# Binding the C-terminal helix and tail of a HIT family protein

The target is a HIT family protein from Bacteroidota, and the binder is a minibinder of three helices. The site poses a mixed chemical problem. A helix offers small alanines flanked by long basic side chains, the tail beyond it is greasy but carries an acid, and a neighbouring helix adds another acid. A binder must come close over the alanines, cover the greasy tail and answer charges of both signs. All structures and outcomes here are computed: a structure prediction model's interface score, not a laboratory assay, decides how each design fares.

Target sequence: MASIFSRIIAGEIPCYRVAETERAIAFLDIRPLTEGHTLVVPKAEVDSIFDLDSQDYQAVFDLVRAVAEAQKAVVPCTRIGLTVLGFEVPHAHVHVVPLRSEADLNFANPKLQLDSLELEGIAKRLRAAILVESL

Starting binder sequence: NSESAKQAMALRNSYIKELKEQGFSYEERKAVAKQFAQAAHEAASDEDWMEMMREIFLKALEEKNQ

Computed backbone of the complex, before any changes:
């Protein structure tokens, strides 16, 4: 049974896309910890990030870096935080989170309440700032 | 609207590709992409954004070719 991320990748479910490469996709988390909180996801449906083959693993973290650089350019933040959890969706993904303090990277925190216009605006700015290697 | 947004993003990507072909470094292209992103925030429409990107692109080329 396909994961929700595989359905997003297939175009069956809409998302706020930030970037896409041959092996990975980045889109906004709709329950964000901070403005610009982005998920980077391999197109291969593998549960644990640590079970990805080398090509998919590298592609994920190459895209993570591109997303982080775009976030630094367009989102007010001090630095970018990364975390891998995987409790909710059995499909590897990296949280790429703009941070102003360590306390911002806490999944017990209330999530931002952003509407579709706000999410699309953030995604548009990130897309405009991003540089993937094939560009 | 969806059609104009796709057109504007395609234009943005074409400018980034052209900057690379003209010898702009990664850091130089990143600086231009940041200006494109600021313009996206300020633009009243996708058409406005496309015109702003054109001006940014042409200025970057002019400065590179001193």
């Amino acid at each position: 049974m396909a994961s929700i991320f595989s359905r997003i990748i297939a175009g069956e479910i809409p998302c706020y896309r930030v970037a896409e490469t041959e092996r990975a996709i980045a889109f906004l988390d709709i329950r964000p910890l901070t403005e610009g909180h982005t998920l980077v996801v391999p197109k291969a449906e593998v549960d644990s990030i640590f079970d990805l083959d080398s090509q998919d693993y590298q592609a994920v973290f190459d895209l993570v870096r591109a997303v982080a650089e775009a976030q630094k350019a367009v989102v007010p933040c001090t630095r970018i935080g990364l975390t891998v959890l995987g409790f909710e969706v059995p499909h590897a993904h990296v949280h790429v989170v703009p941070l102003r303090s360590e306390a911002d990277l806490n999944f017990a925190n209330p999530k931002l309440q952003l509407d579709s216009l706000e999410l699309e605006g953030i995604a548009k700015r990130l897309r405009a700032a991003i540089l993937v290697e094939s560009l | 609207n969806s059609e104009s947004a796709k057109q504007a993003m395609a234009l943005r990507n074409s400018y980034i590709k052209e900057l690379k072909e003209q010898g702009f470094s990664y850091e130089e292209r990143k600086a231009v992409a940041k200006q494109f992103a600021q313009a996206a925030h300020e633009a009243a429409s996708d058409e406005d954004w496309m015109e702003m990107m054109r001006e940014i692109f042409l200025k970057a080329l002019e400065e590179k070719n001193q």

In the starting model, helix 1 of the binder lays M9 on target R127 and I16 on L131, while R12 hydrogen-bonds to the backbone of A128 and I130. Helix 2 runs K30, A33, A37 and H41 past E69, L131, the alanines and R125. On helix 3, D46 forms a salt bridge with K124, and W49 covers K124 and A128. Each round below tests one or two swaps on the best design so far.

## Facing E69 and L131

The first round makes the swap Y26→H on helix 2, where the tyrosine rests against target L131. When you put Y26→H into the binder, predicted affinity for the target rises. H26 keeps L131 and adds a hydrogen bond to E69. Nearby, binder R29 gains a salt bridge with E133, while K30 gives up its own with E69. A polar ring that serves both the acid and the leucine probably suits this spot. H26 is carried forward.

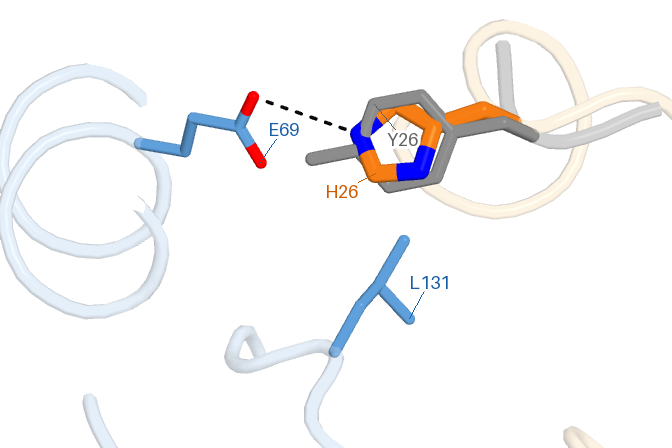
Close-up of Y26→H, with the old side chain in gray, the new one in orange and target residues E69 and L131 in blue. These views use one predicted model apiece and draw its polar contacts as dashes; only those that persist from model to model count as bonds in the text.

The next round pairs I16→M on helix 1 with H26→Y, which restores the tyrosine. I16 sits on L131; H26 holds E69 and L131. What I16→M with H26→Y produces, where the target is concerned, is weaker predicted binding. M16 hardly meets L131, and Y26 covers L131 and L135 without the bond to E69, although K30 regains its salt bridge there. Losing that hydrogen bond may contribute, but the pair cannot be separated. H26 and I16 stay.

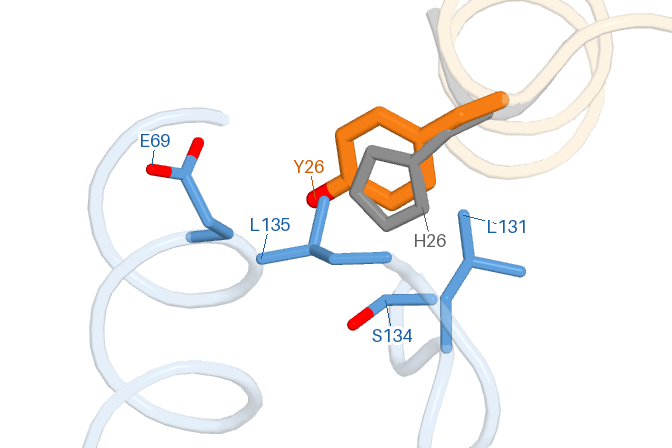
Close-up of H26→Y beside target residues E69, L131, S134 and L135.

Now K30→M and A33→F go in together on helix 2. K30 lies along E69 and L131, and A33 sits against A129. The K30→M and A33→F change hurts binding badly, by the model's estimate. Neither new side chain is placed with confidence. Methionine lacks the charge that suits E69, and phenylalanine is far bulkier than alanine; either could be to blame. The best design so far is unchanged.

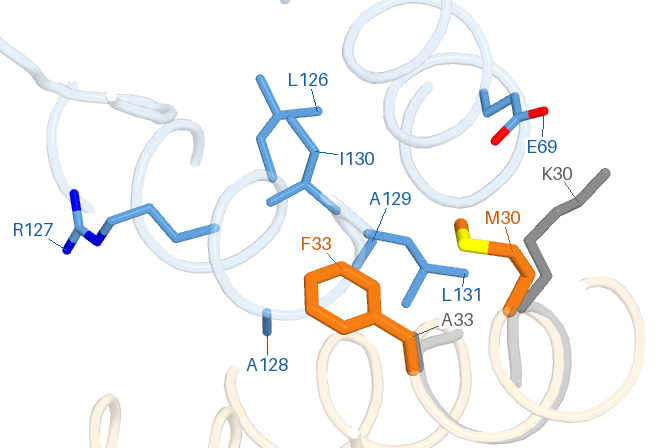
Close-up of A33→F and K30→M laid onto the earlier design's pose, near target residues E69, L126 to I130 and L131.

## Along R125 and the alanines

This round tries H41→Y, farther along helix 2, where the histidine rests on target R125. When you put H41→Y into the binder, predicted affinity for the target falls steeply. The model no longer settles on a position for the residue. One lost contact with R125 seems too little to explain so large a drop, and the modelled contacts offer no fuller reason. H41 remains.

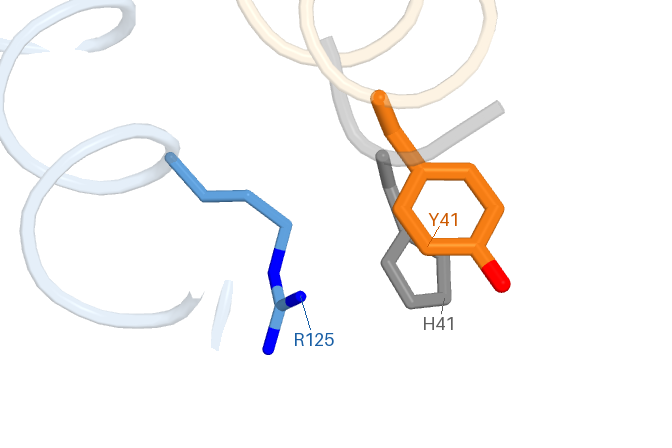
Close-up of H41→Y beside target residue R125.

F36→D comes next, also on helix 2. F36 only grazes target A128. What F36→D produces, where the target is concerned, is much weaker predicted binding, with no reliable placement for D36. So faint a contact can hardly account for this. Perhaps the greasy ring matters more to the binder's own packing, which a charged side chain would disturb. F36 is kept.

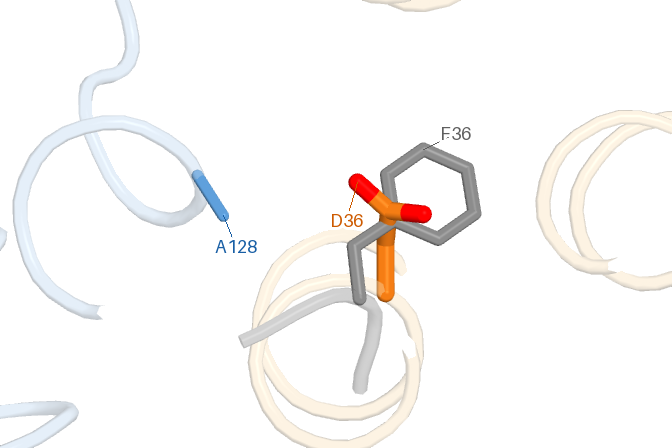
Close-up of F36→D beside target residue A128.

The following round combines R12→V on helix 1 with H41→Q on helix 2. The side chain of R12 hydrogen-bonds to the backbone of A128 and I130, and H41 lies on R125. The R12→V and H41→Q change is strongly harmful to predicted binding, and neither replacement finds a dependable position. Valine's side chain cannot form hydrogen bonds, so losing R12 is a plausible part of the cost, though H41→Q shares the blame to an unknown degree. Both original residues stay.

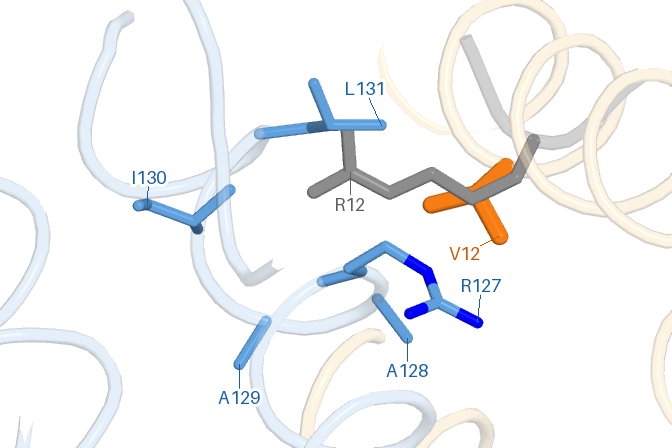
Close-up of R12→V near target residues R127, A128, A129, I130 and L131.

A33→M then tests the alanine that meets target A129, this time with no companion swap. When you put A33→M into the binder, predicted affinity for the target drops sharply. M33 has no trustworthy pose. The likeliest reason is size: a long side chain where helix 2 meets a small residue probably forces the surfaces apart. A33 holds its place.

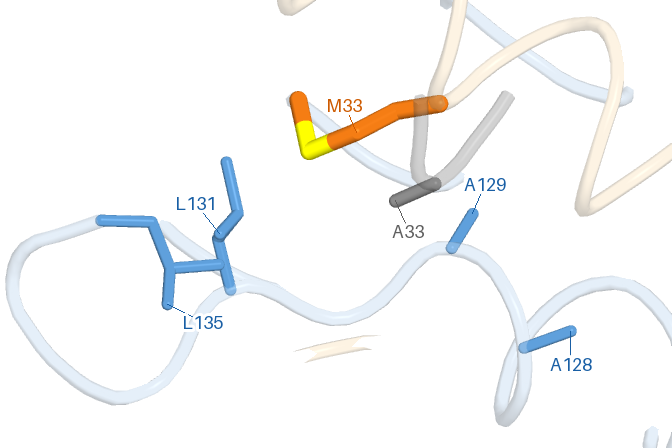
Close-up of A33→M near target residues A128, A129, L131 and L135.

## From the loop into the middle of helix 2

S25→T lies in the loop before helix 2, where the serine has no steady contact with the target. What S25→T produces, where the target is concerned, is weaker predicted binding. T25 makes no steady contact either, so the interface does not explain the loss. S25 stays.

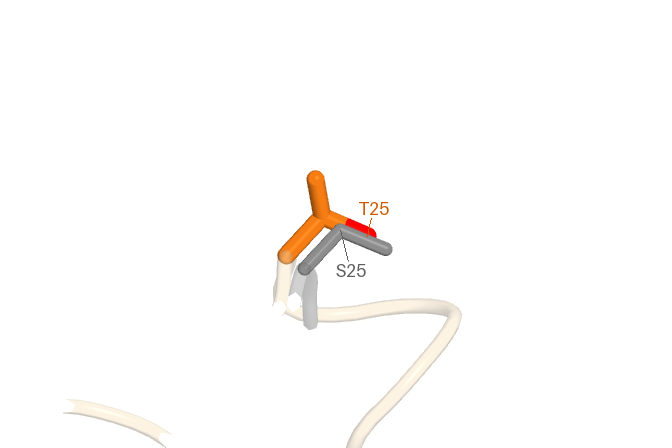
Close-up of S25→T, with no target residue close enough to be drawn.

Back on helix 2, K34→F and A37→D are made together. K34 lies against target A73, while A37 nestles against R125, A128 and A129. The K34→F and A37→D change hurts binding severely in the prediction, and the model places neither new residue with confidence. A charged aspartate in place of a small, nonpolar alanine beside two target alanines is a poor match, but K34→F may be equally responsible. The best design so far does not move.

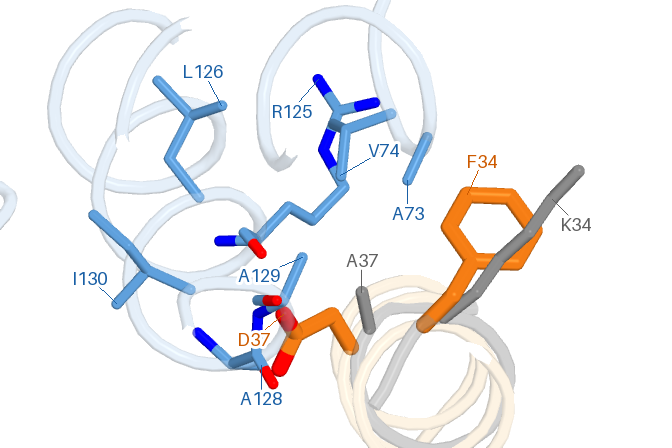
Close-up of K34→F and A37→D laid onto the earlier design's pose, near target residues A73, V74, R125, L126 and A128 to I130.

The next round brings F36→S and H41→D together. As before, F36 just reaches A128 and H41 covers R125. When you put F36→S and H41→D into the binder, predicted affinity for the target falls a long way. Yet S36 still grazes A128 and D41 still lies on R125. The changes appear elsewhere: H26 loses L131 and W49 loses K124, while A33 picks up L131. Losing the large greasy F36 may loosen the binder itself, but the two swaps cannot be told apart. Neither is adopted.

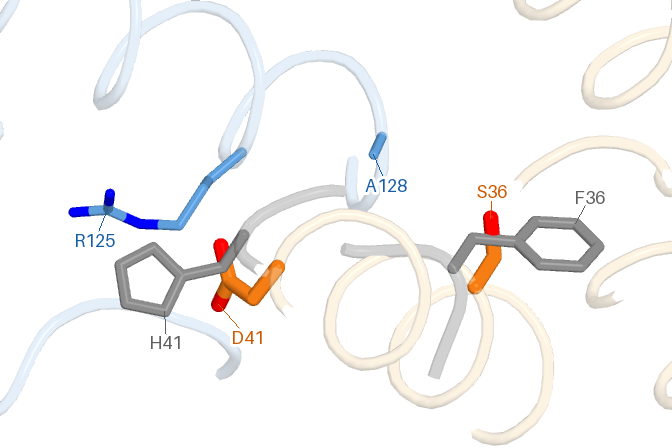
Close-up of H41→D and F36→S beside target residues R125 and A128.

A33→F now returns without K30→M, again replacing the alanine on target A129. What A33→F produces, where the target is concerned, is far weaker predicted binding. F33 has no confident placement. This phenylalanine is therefore enough by itself for a large loss, most likely through its bulk; what K30→M added earlier remains unknown. A33 stays.

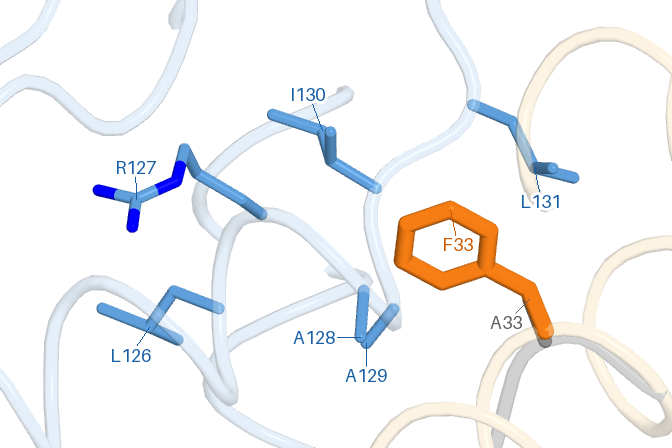
Close-up of A33→F laid onto the earlier design's pose, near target residues L126 to I130 and L131.

Next come E21→K, on helix 1 and without steady target contact, and K34→A, which trims the lysine lying on A73. The E21→K and K34→A change helps binding, according to the model. K21 still has no steady contact, and A34 only brushes A73. I16 gains contact with E133, while K30 loses L131. The direct contacts do not explain the gain, nor do they show which swap earns it. Both join H26 in the best design so far.

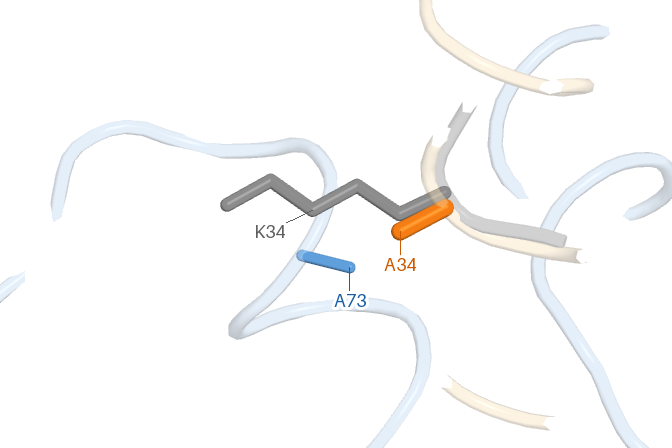
Close-up of K34→A beside target residue A73.

## Helix 3 and K124

L61→V trims a helix 3 residue that has no steady target contact. When you put L61→V into the binder, predicted affinity for the target holds roughly level. V61 makes no steady contact either, which fits a modest change of size away from the interface. L61 is retained.

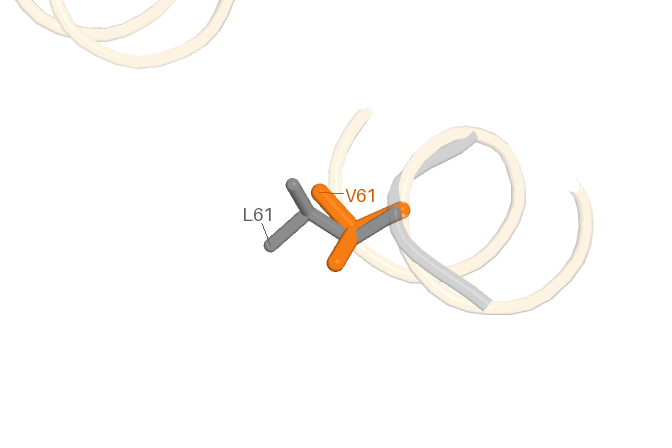
Close-up of L61→V, with no target residue close enough to be drawn.

D46→E and W49→F are made together, also on helix 3. D46 forms a salt bridge with target K124, and W49 covers K124 and A128. What D46→E with W49→F produces, where the target is concerned, is nearly unaltered predicted binding. E46 keeps the salt bridge and F49 keeps K124 but loses A128. A37 and A40 add contacts around K124 and R125, while I16 loses E133. An acid and an aromatic ring both survive the exchange, which may be why little changes. The original pair stays.

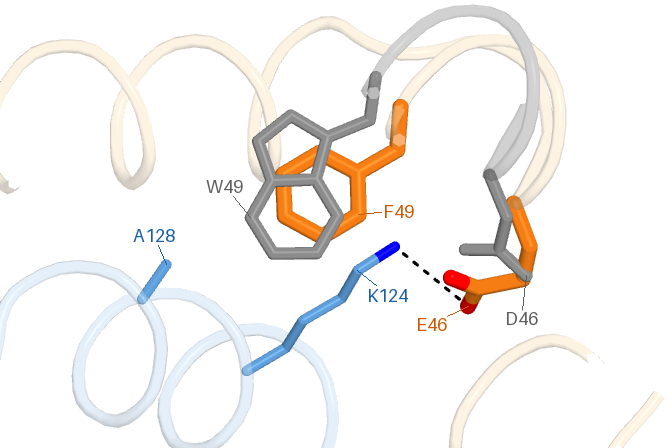
Close-up of W49→F and D46→E beside target residues K124 and A128.

## L131, E133 and R125 revisited

I16→F puts an aromatic ring on helix 1 where isoleucine meets target L131 and E133. The I16→F change greatly hurts predicted binding. F16 gets no firm position. The ring is probably too bulky for the space that isoleucine fills. I16 stays.

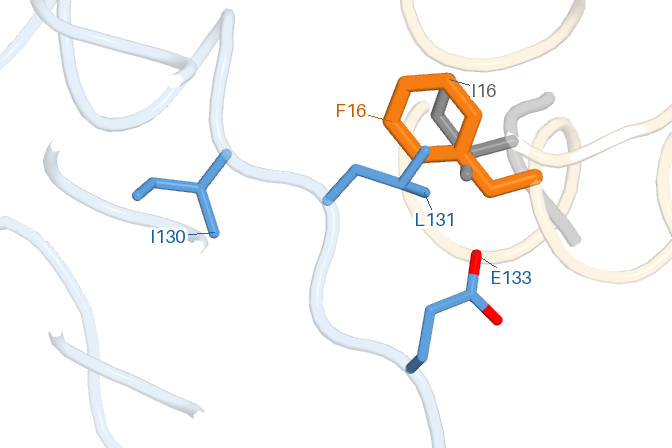
Close-up of I16→F near target residues I130, L131 and E133.

H41→E offers an acid to basic R125, which H41 already covers. When you put H41→E into the binder, predicted affinity for the target falls, even though E41 stays on R125. R29 loses its contact with L131. Opposite charge evidently does not make up for the histidine here, and the contacts do not say why. H41 remains.

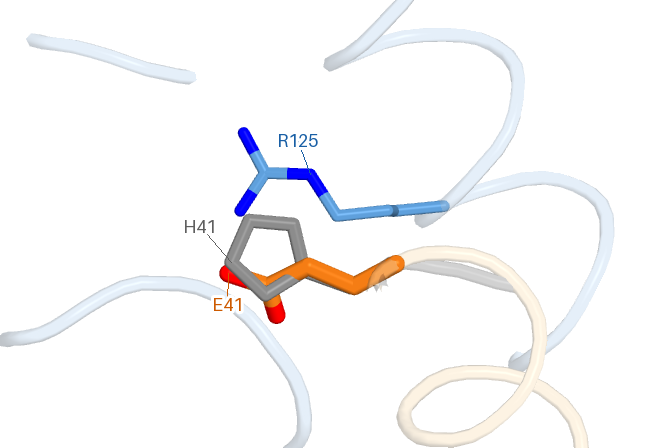
Close-up of H41→E beside target residue R125.

The overall best design is thus the starting binder with Y26→H, E21→K and K34→A, predicted to bind far better than the start.

Final binder sequence: NSESAKQAMALRNSYIKELKKQGFSHEERKAVAAQFAQAAHEAASDEDWMEMMREIFLKALEEKNQ

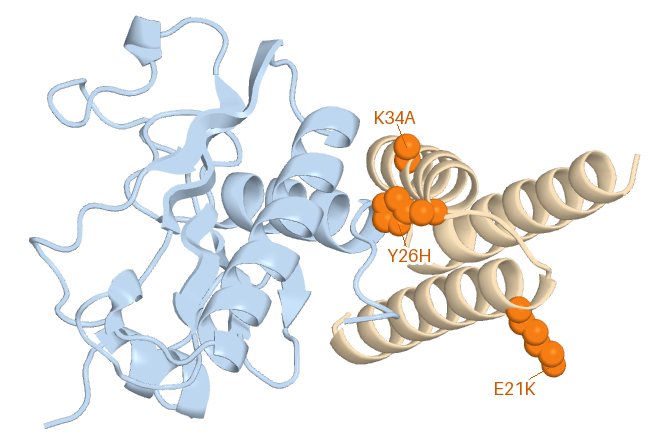
The whole final complex, with the target in pale blue, the binder in pale orange and the side chains that differ from the start as orange spheres.

## What this target wants from a binder

The predictions favor a small residue at binder position 33, against target A129: methionine and phenylalanine each cause a large loss alone. Alanine at 37 also looks right beside A128 and A129, though its only test came with K34→F. Position 26 favors histidine, which reaches both E69 and L131. Position 16 favors isoleucine; phenylalanine is costly, and methionine was tried only alongside H26→Y.

Histidine is favored at 41, over R125. Tyrosine and glutamate both do worse alone, so neither a larger ring nor an opposite charge is a safe substitute. R12, bonded to the backbone of A128 and I130, seems worth keeping, although its one test was shared. Near K124, an acid at 46 and an aromatic at 49 appear sufficient, with some freedom in which ones.

Not everything lies at the interface. F36 barely meets the target, yet replacing it with aspartate is heavily penalized, so a large greasy residue is the cautious choice. The gain from E21→K and K34→A is best treated as belonging to the pair. Above all, the predictions warn against bulk over the alanines.